Biochemist: The target is a Corynebacterium maltose acetyltransferase, possibly just one domain of it, and the binder is a nanobody.

Target: MIASAGWEIAHPIVVGKQAWLGAGVIVLPGVTIGERAVIGAGSVVTHDIPDDTIAYGNPARVIRTANPHTTYEL

Starting design: QVQLVESGGGLVQAGGSLRLSCAASRSDIKIDAFGWYRQAPGKQRELVADIIVGIPPRYADSVKGRFTIARDNAKNTAYLQMNSLKPEDTAVYYCNAVSLSGGRRELWGQGTQVTVSS

Predicted starting complex, target first:
């Protein structure tokens, strides 16, 4: 009963409450996306994104804070 | 060096309209976000509207439905159409731009005065 197979290690993705991810966003394993964060469409998220921020790009980088006194046009 | 040049400000009666423009001085720099901020005397600068690539435009609650932000990528220019202007909209309006190319770079315009008379 000796297991010689490799061990599987999970790198969970965590998406915070009320986070908004645009179409075609790719999130790498082990990344946490903060609460109320906004990720622009087509972004590749390779590092954690703080709460209440807006990020975009490949790799995604924070552009601005998410202002609580603003609304998006739908 | 990249500079932001604002234009289109001025004096207008309440209920009137103005269109602000903000042009980046170079067309070969990729601008990932444009924004308009305003500052009235004795108040903190506040975000009015922004347009970020891949995200729907945002508006301050106080201007939603009256102001529209747009951009023209070919001209590297952002616009703010301001309709139904109120005396409370009187402020210096500043253009802001963020480029992520080669690291995050944030640019500010010099500001343009908007004055809404009653």
């Amino acid at each position: 009963m000796i297991a010689s197979a490799g061990w599987e290690i999970a790198h969970p993705i965590v998406v915070g409450k009320q986070a908004w991810l645009g179409a075609g966003v790719i999130v790498l394993p082990g990344v946490t996306i903060g609460e109320r964060a906004v990720i622009g469409a087509g972004s590749v998220v390779t590092h954690d994104i703080p709460d209440d921020t807006i990020a975009y790009g490949n790799p995604a980088r924070v552009i601005r804070t998410a202002n609580p006194h603003t609304t998006y046009e739908l | 060096q990249v500079q932001l040049v604002e234009s289109g400000g001025g004096l207008v009666q309440a209920g009137g309209s103005l269109r602000l423009s903000c042009a980046a001085s170079r067309s070969d720099i990729k601008i990932d976000a444009f924004g308009w901020y305003r500052q009235a005397p004795g108040k903190q600068r506040e975000l009015v509207a922004d347009i970020i690539v891949g995200i729907p435009p945002r508006y301050a609650d106080s201007v939603k439905g009256r102001f529209t932000i747009a951009r023209d990528n070919a001209k590297n220019t952002a616009y703010l159409q301001m309709n139904s202007l109120k005396p409370e909209d009187t402020a210096v309006y500043y253009c802001n731009a963020v480029s992520l190319s080669g690291g995050r770079r944030e640019l500010w315009g010099q500001g343009t005065q908007v004055t809404v008379s009653s």

How does the nanobody sit?

Structural biologist: The structures are all computed, and every change in binding is a model's estimate, with no laboratory measurement behind it. Numbering is sequential along each chain, without an antibody scheme.

CDR2 runs alongside the target's C-terminal stretch, where its P57 and Y59 form backbone hydrogen bonds with target E73 and T71. Binder I52, V53, I55 and P56 cover a largely hydrophobic surface that includes target W20, V38, I54, Y56 and Y72. Target R64 makes a salt bridge with binder D50 and hydrogen bonds with Y37 and N96, while CDR3 rests against target I63.

Biochemist: What happens with A33Q and G54W?

Structural biologist: The pair is predicted to impair binding, and the variant has no reliable placement. In CDR1, A33 only grazes target I63 and R64, while G54 in CDR2 bonds to the backbone of target A41. Both replacements add bulk, so crowding is plausible, though either could be responsible.

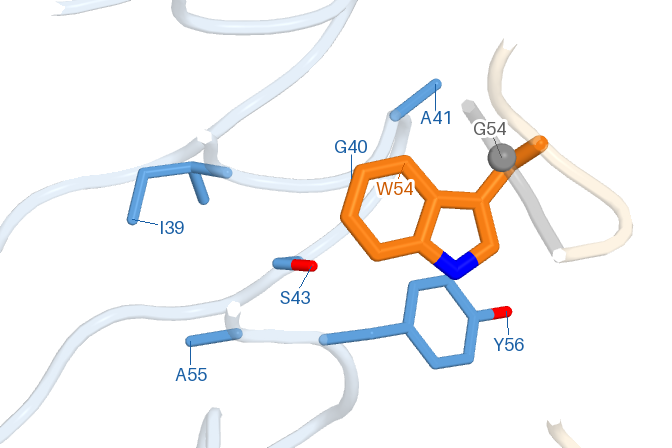
G54W overlaid on the earlier pose near target G40, A41 and Y56, with the old residue gray, the new one orange and the target blue. Only one of the repeated predictions is pictured each time, with dashes for its possible hydrogen bonds; the text goes by what most predictions agree on, which may be fewer bonds.

Biochemist: And D32L with I52L?

Structural biologist: They are predicted to impair binding severely. D32 in CDR1 brushes target Y56, and I52 lies against target I54. Leucine removes a charge at the first position and moves a branch at the second, but the model cannot settle on a pose, leaving the cause open.

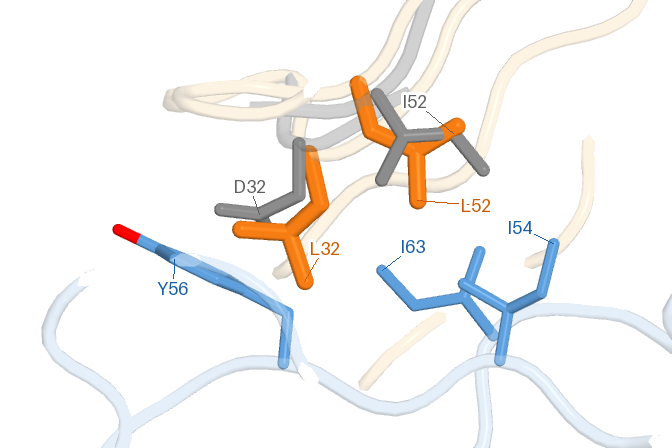
I52L and D32L superimposed on the earlier pose, with target I54, Y56 and I63.

Biochemist: How about D50N and Y59R, both in CDR2?

Structural biologist: This variant is predicted to impair binding greatly, and its position is uncertain. Asparagine lacks the charge behind D50's salt bridge with target R64, while arginine replaces a ring that leans on target E73. I suspect the lost charge, but the mutations cannot be separated.

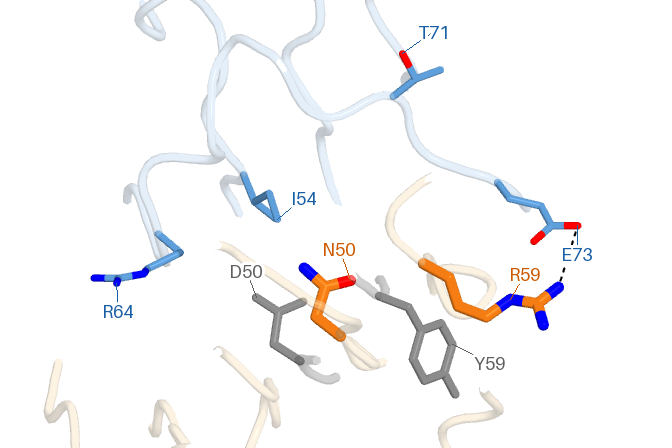
Y59R and D50N with target I54, R64, T71 and E73.

Biochemist: What about F34Y with D50S?

Structural biologist: A large impairment of binding is predicted, with no dependable pose. F34 in CDR1 hardly reaches target R64, and tyrosine adds just a hydroxyl. Serine is short and neutral, so it cannot maintain D50's salt bridge, which seems the likelier problem.

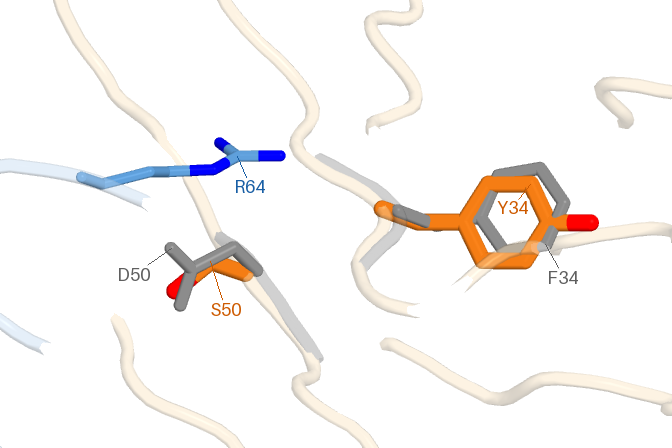
D50S and F34Y placed on the earlier pose beside target R64.

Biochemist: What do F34E and Y59N do?

Structural biologist: They are predicted to leave binding about the same, so the incumbent, our best design so far, stays. E34 remains at the fringe of target R64. N59 loses the ring's contact with target E73 but keeps hydrogen bonds to that residue and the T71 backbone, suggesting the ring is dispensable here.

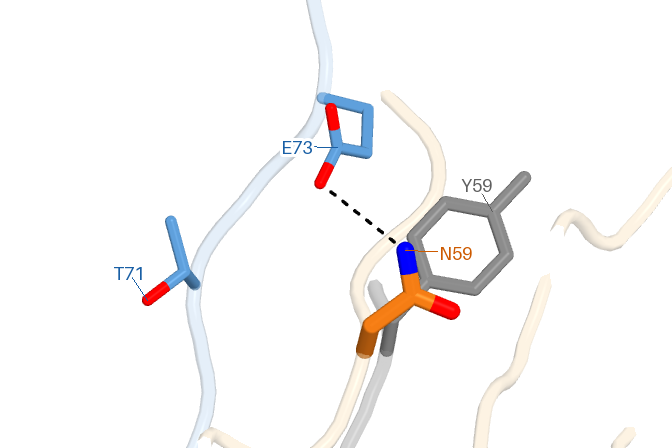
Y59N beside target T71 and E73.

Biochemist: And I55V alone?

Structural biologist: It is predicted to improve binding, and becomes the incumbent. This CDR2 residue still touches target V38 and Y72 but lets go of G40, while binder R58 gains a hydrogen bond to the backbone of target T65. Valine is one carbon smaller and still hydrophobic, which may let the loop settle more comfortably.

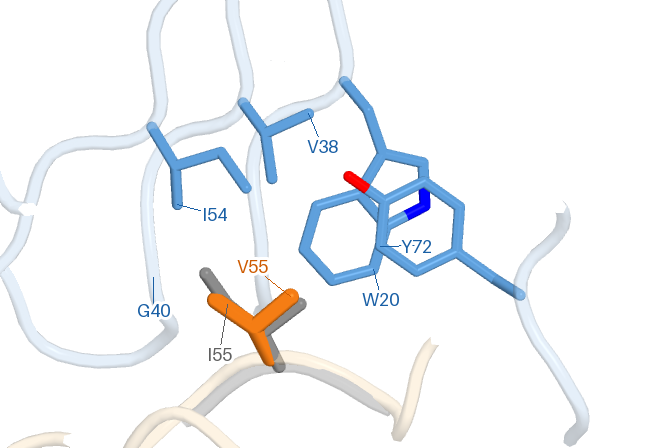
I55V among target W20, V38, G40, I54 and Y72.

Biochemist: What follows from I52M?

Structural biologist: The mutation is predicted to impair binding. Isoleucine now touches target I54 and I63, whereas methionine meets I54 and R64, and framework D61 loses its backbone bond to target H69. A long, flexible chain may fill this hydrophobic spot less well.

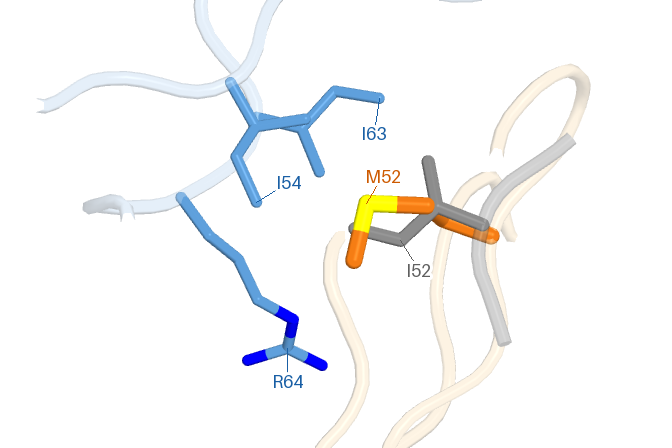
I52M with target I54, I63 and R64.

Biochemist: How do P57I and L100V fare?

Structural biologist: Together they are predicted to improve binding, and both are carried forward. I57 keeps the backbone bond to target E73. In CDR3, V100 touches target Y56 and R61, giving up leucine's I63 contact and backbone bond to R61. Binder D32 and V55 gain contacts with target Y56 and I54 respectively, although binder K64 loses a hydrogen bond to target T71. The fit may be snugger, but neither mutation can claim the credit.

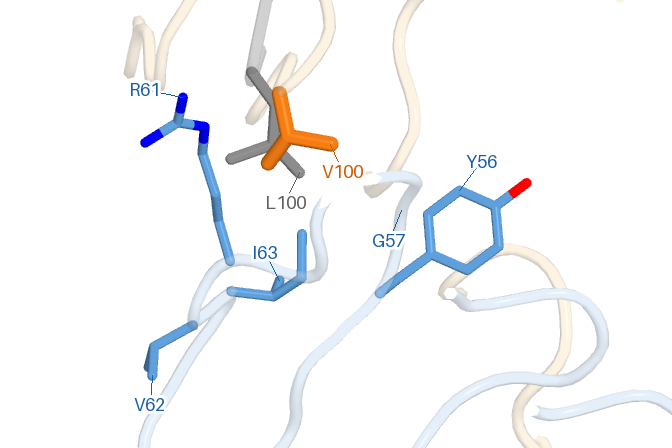
L100V near target Y56, R61 and I63.

Biochemist: What about D50G with R58L?

Structural biologist: That combination is predicted to impair binding sharply, and no trustworthy pose emerges. Glycine removes the salt bridge with target R64. R58 in CDR2 touches target I54 and Y72 and bonds to the T65 backbone, though its charge sits near R64. Leucine removes both that bond and the possible repulsion, so its contribution is unclear.

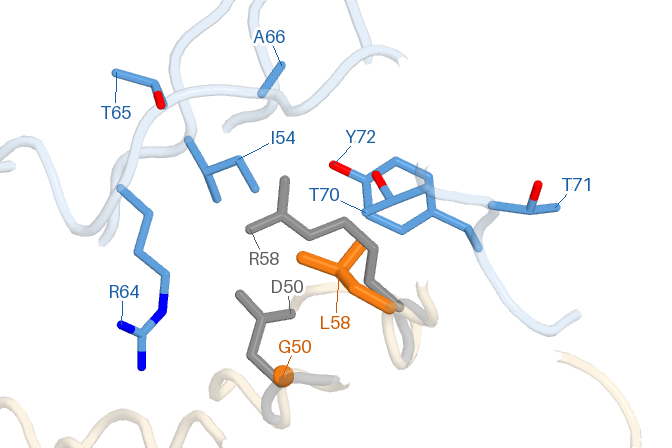
R58L and D50G overlaid on the earlier pose, with target I54, R64, T65 and Y72.

Biochemist: And Y59A with R104L?

Structural biologist: The model predicts that they impair binding. A59 retains the backbone bond to target T71 but loses contact with E73. In CDR3, R104 donates hydrogen bonds to the backbone of target V62 and I63, which leucine's side chain cannot do, and L104 merely skims them. Either loss could matter.

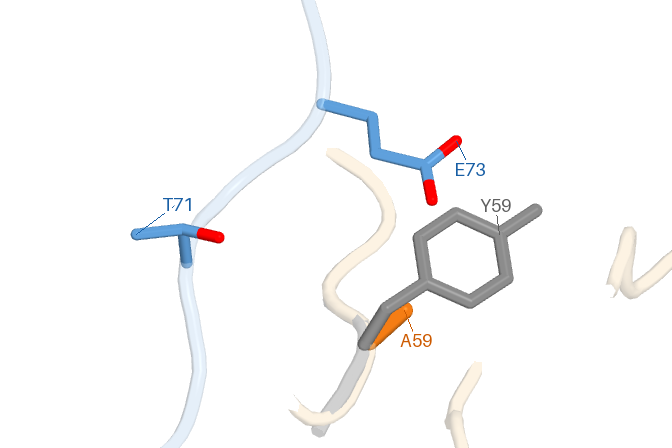
Y59A next to target T71 and E73.

Biochemist: What happens with G35D and D50Y?

Structural biologist: They are predicted to impair binding. Position 35 in CDR1 goes from scarcely meeting target R64 to forming a salt bridge with it, while Y50 gives up its bridge and rests on target I54. Binder V55 and P56 both lose target Y72. Relocating the acid apparently does not compensate for the other changes.

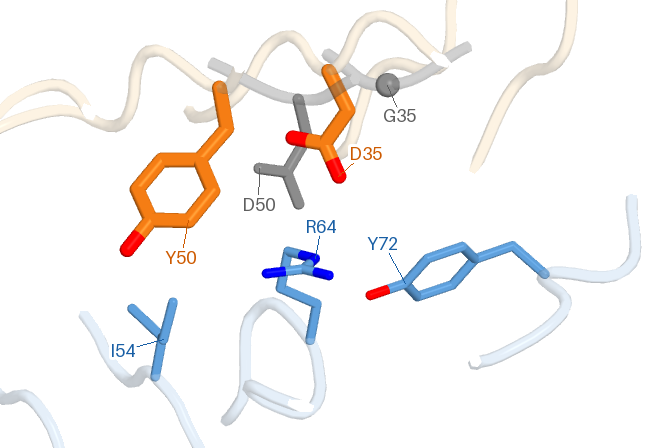
D50Y and G35D with target I54, R64 and Y72.

Biochemist: What does A33I do by itself?

Structural biologist: It is predicted to impair binding drastically, leaving no credible placement. Alanine has only marginal contact with target I63 and R64, but that need not mean spare room. Given the earlier variant containing glutamine, I infer that this position favors a small residue.

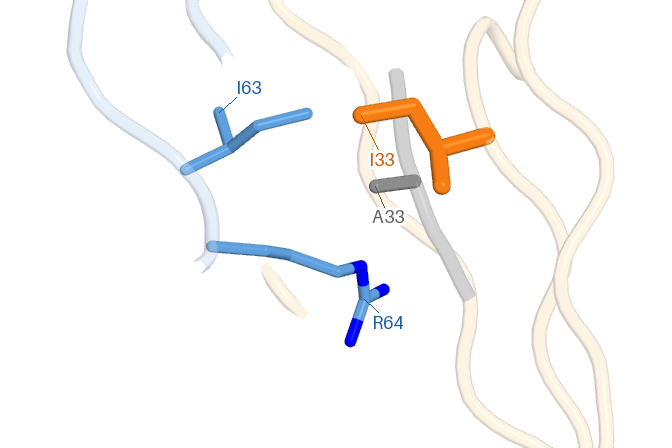
A33I beside target I63 and R64.

Biochemist: How about G35W and R58Y?

Structural biologist: The prediction is that they impair binding heavily, with the pose unresolved. Tryptophan puts a large ring where glycine borders target R64, and tyrosine replaces the arginine that reaches the backbone of target T65. Either might crowd the interface.

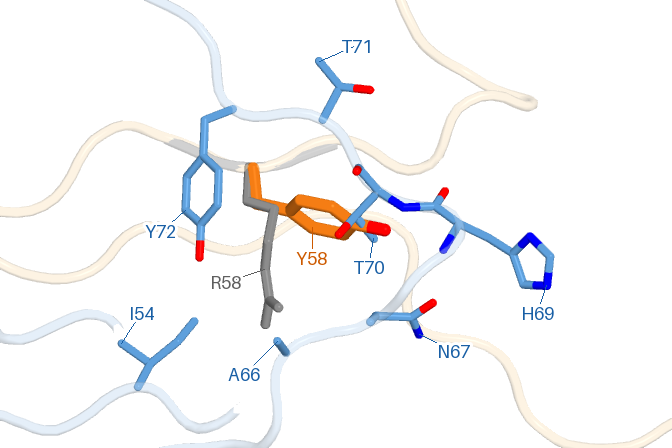
R58Y superimposed on the earlier pose, near target I54, T70 and Y72.

Biochemist: And R58K with V100P?

Structural biologist: These are predicted to impair binding. Neither new residue holds a consistent contact, so position 58 loses target I54, T65 and Y72, and position 100 loses Y56 and R61. Binder Y37 also loses its bond to target R64. Lysine preserves charge without arginine's hydrogen-bonding geometry, and proline may distort CDR3.

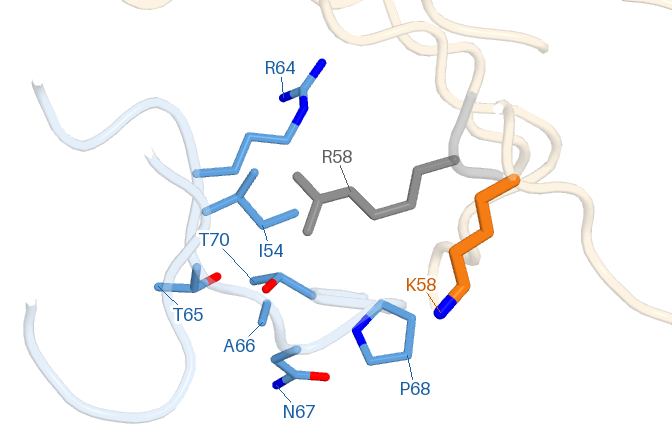
R58K with target I54, R64 and T65.

Biochemist: What about P56F with G103Q?

Structural biologist: Those are predicted to impair binding substantially. F56 keeps proline's contacts with target W20 and Y72 and adds L74, while position 103 in CDR3 stays peripheral to target R61. However, binder V55 loses target Y72, and V100 loses target Y56. Proline may help shape CDR2, though these contacts hardly explain so large a drop.

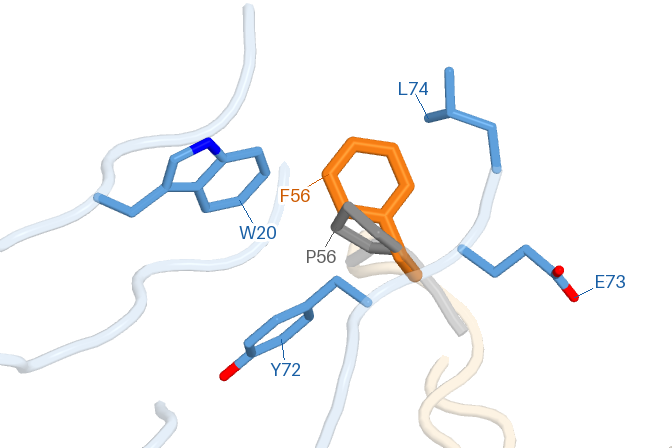
P56F among target W20, Y72 and L74.

Biochemist: How does I52L do with V100R?

Structural biologist: The variant is predicted to impair binding markedly. L52 keeps target I54 and I63 and adds R64, but binder Y37 loses its bond to that arginine. R100 gains target I63 and a bond to the P59 backbone, yet leaves Y56 and brings positive charge close to target R61. Repulsion and disturbance around R64 could both contribute.

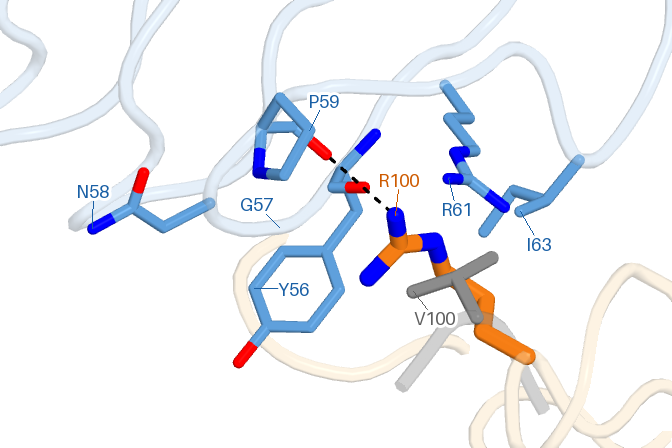
V100R near target Y56, P59, R61 and I63.

Biochemist: And P56H with R58Y?

Structural biologist: The pair is predicted to impair binding, and the nanobody shifts. H56 has no lasting contact where proline meets target W20 and Y72, and Y58 touches target P68 instead of I54 and Y72. Binder Y37's bond to target R64 also goes. The new rings may not suit the original seating.

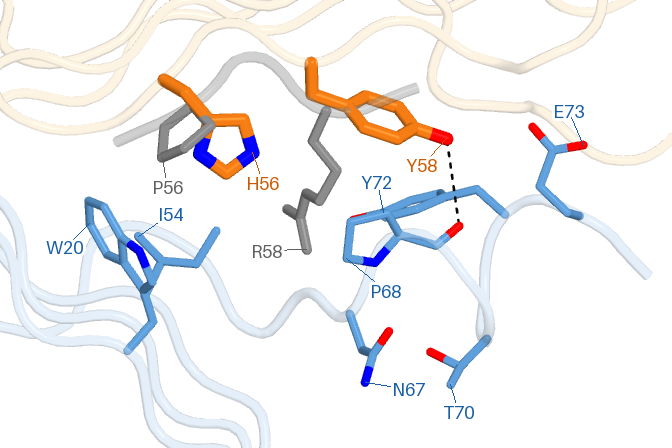
R58Y and P56H with target W20, I54, P68 and Y72.

Biochemist: What do V53M and R58S do?

Structural biologist: They are predicted to improve binding, and both join the incumbent. M53 covers target Y56, as valine does. S58 keeps target Y72 and gives up I54 and T65, but removes a positive charge near R64. Framework L47 gains contacts with target N67 and T70, and V100 trades target Y56 for I63. Less bulk and repulsion at 58 may help, though methionine could contribute too.

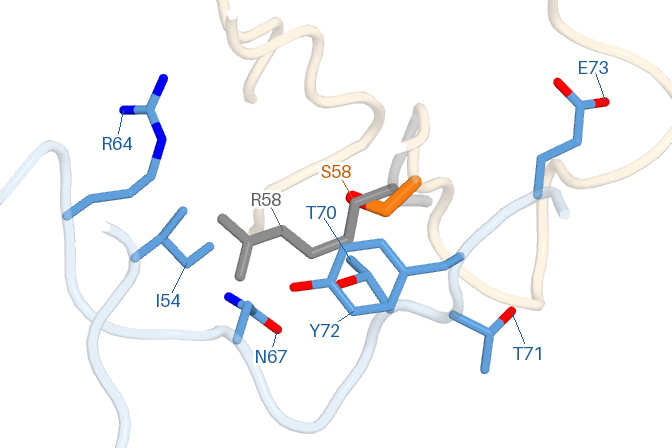
R58S with target I54, R64, T70 and Y72.

Biochemist: What about P56G and G103R?

Structural biologist: This variant is predicted to impair binding. Proline nestles against target W20, Y72 and L74, whereas glycine loses W20 and only brushes the others. R103 remains marginal to target R61. Binder D50 and I52 pick up target Y72, but L47 loses its new contacts. A more flexible CDR2 may be responsible, although the added charge cannot be excluded.

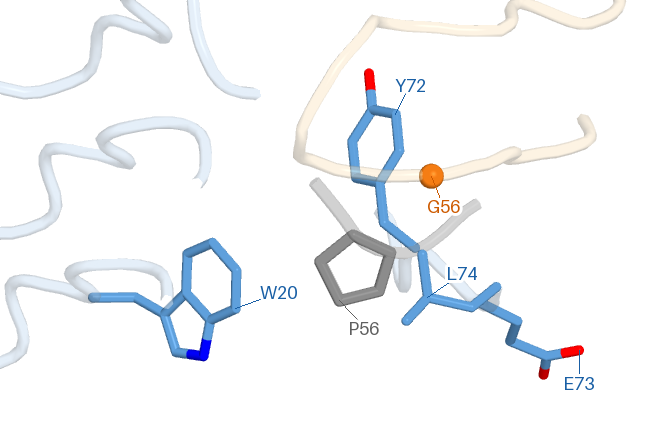
P56G beside target W20, Y72 and L74.

Biochemist: Which design comes out best overall?

Structural biologist: The one carrying V53M, I55V, P57I, R58S and L100V. It is predicted to improve binding greatly over the start, and its interface is modelled with confidence.

Final design: QVQLVESGGGLVQAGGSLRLSCAASRSDIKIDAFGWYRQAPGKQRELVADIIMGVPISYADSVKGRFTIARDNAKNTAYLQMNSLKPEDTAVYYCNAVSVSGGRRELWGQGTQVTVSS

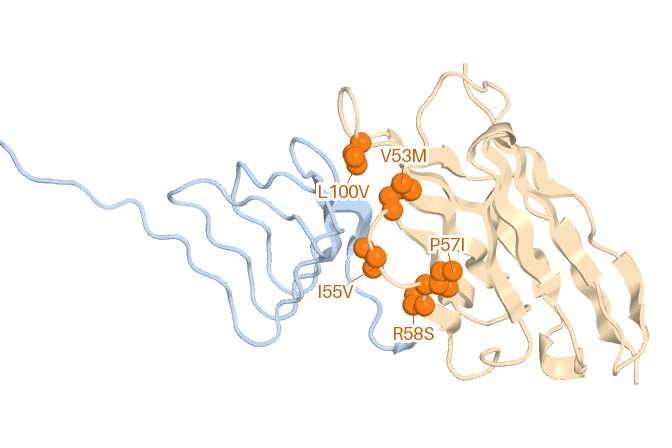
The final complex, with the target pale blue, the binder pale orange and side chains that differ from the start as orange spheres.

Biochemist: So what does this target want from a binder?

Structural biologist: The predictions favor an acid at binder position 50 facing target R64, supported by hydrogen bonds from Y37 and N96. Every variant replacing D50 fares worse, although each carries another mutation.

They also favor a hydrophobic CDR2, with I52 against target I54 and I63, methionine or valine at 53 on Y56, a compact V55 against V38 and Y72, and P56 beside W20. Binder positions 54, 57 and 59 supply backbone bonds to target A41, E73 and T71, with some side-chain freedom at 57 and 59. A small, neutral S58 suits the best design. In CDR3, V98 and V100 cover target I63, while R104 bonds to the adjoining backbone.

The predictions argue against bulk at binder position 33 and methionine at 52. More tentatively, since the evidence comes from paired mutations, they disfavor leucine at 52, large rings at 35, 54 or 58, replacing P56, and positive charge at 100 beside target R61.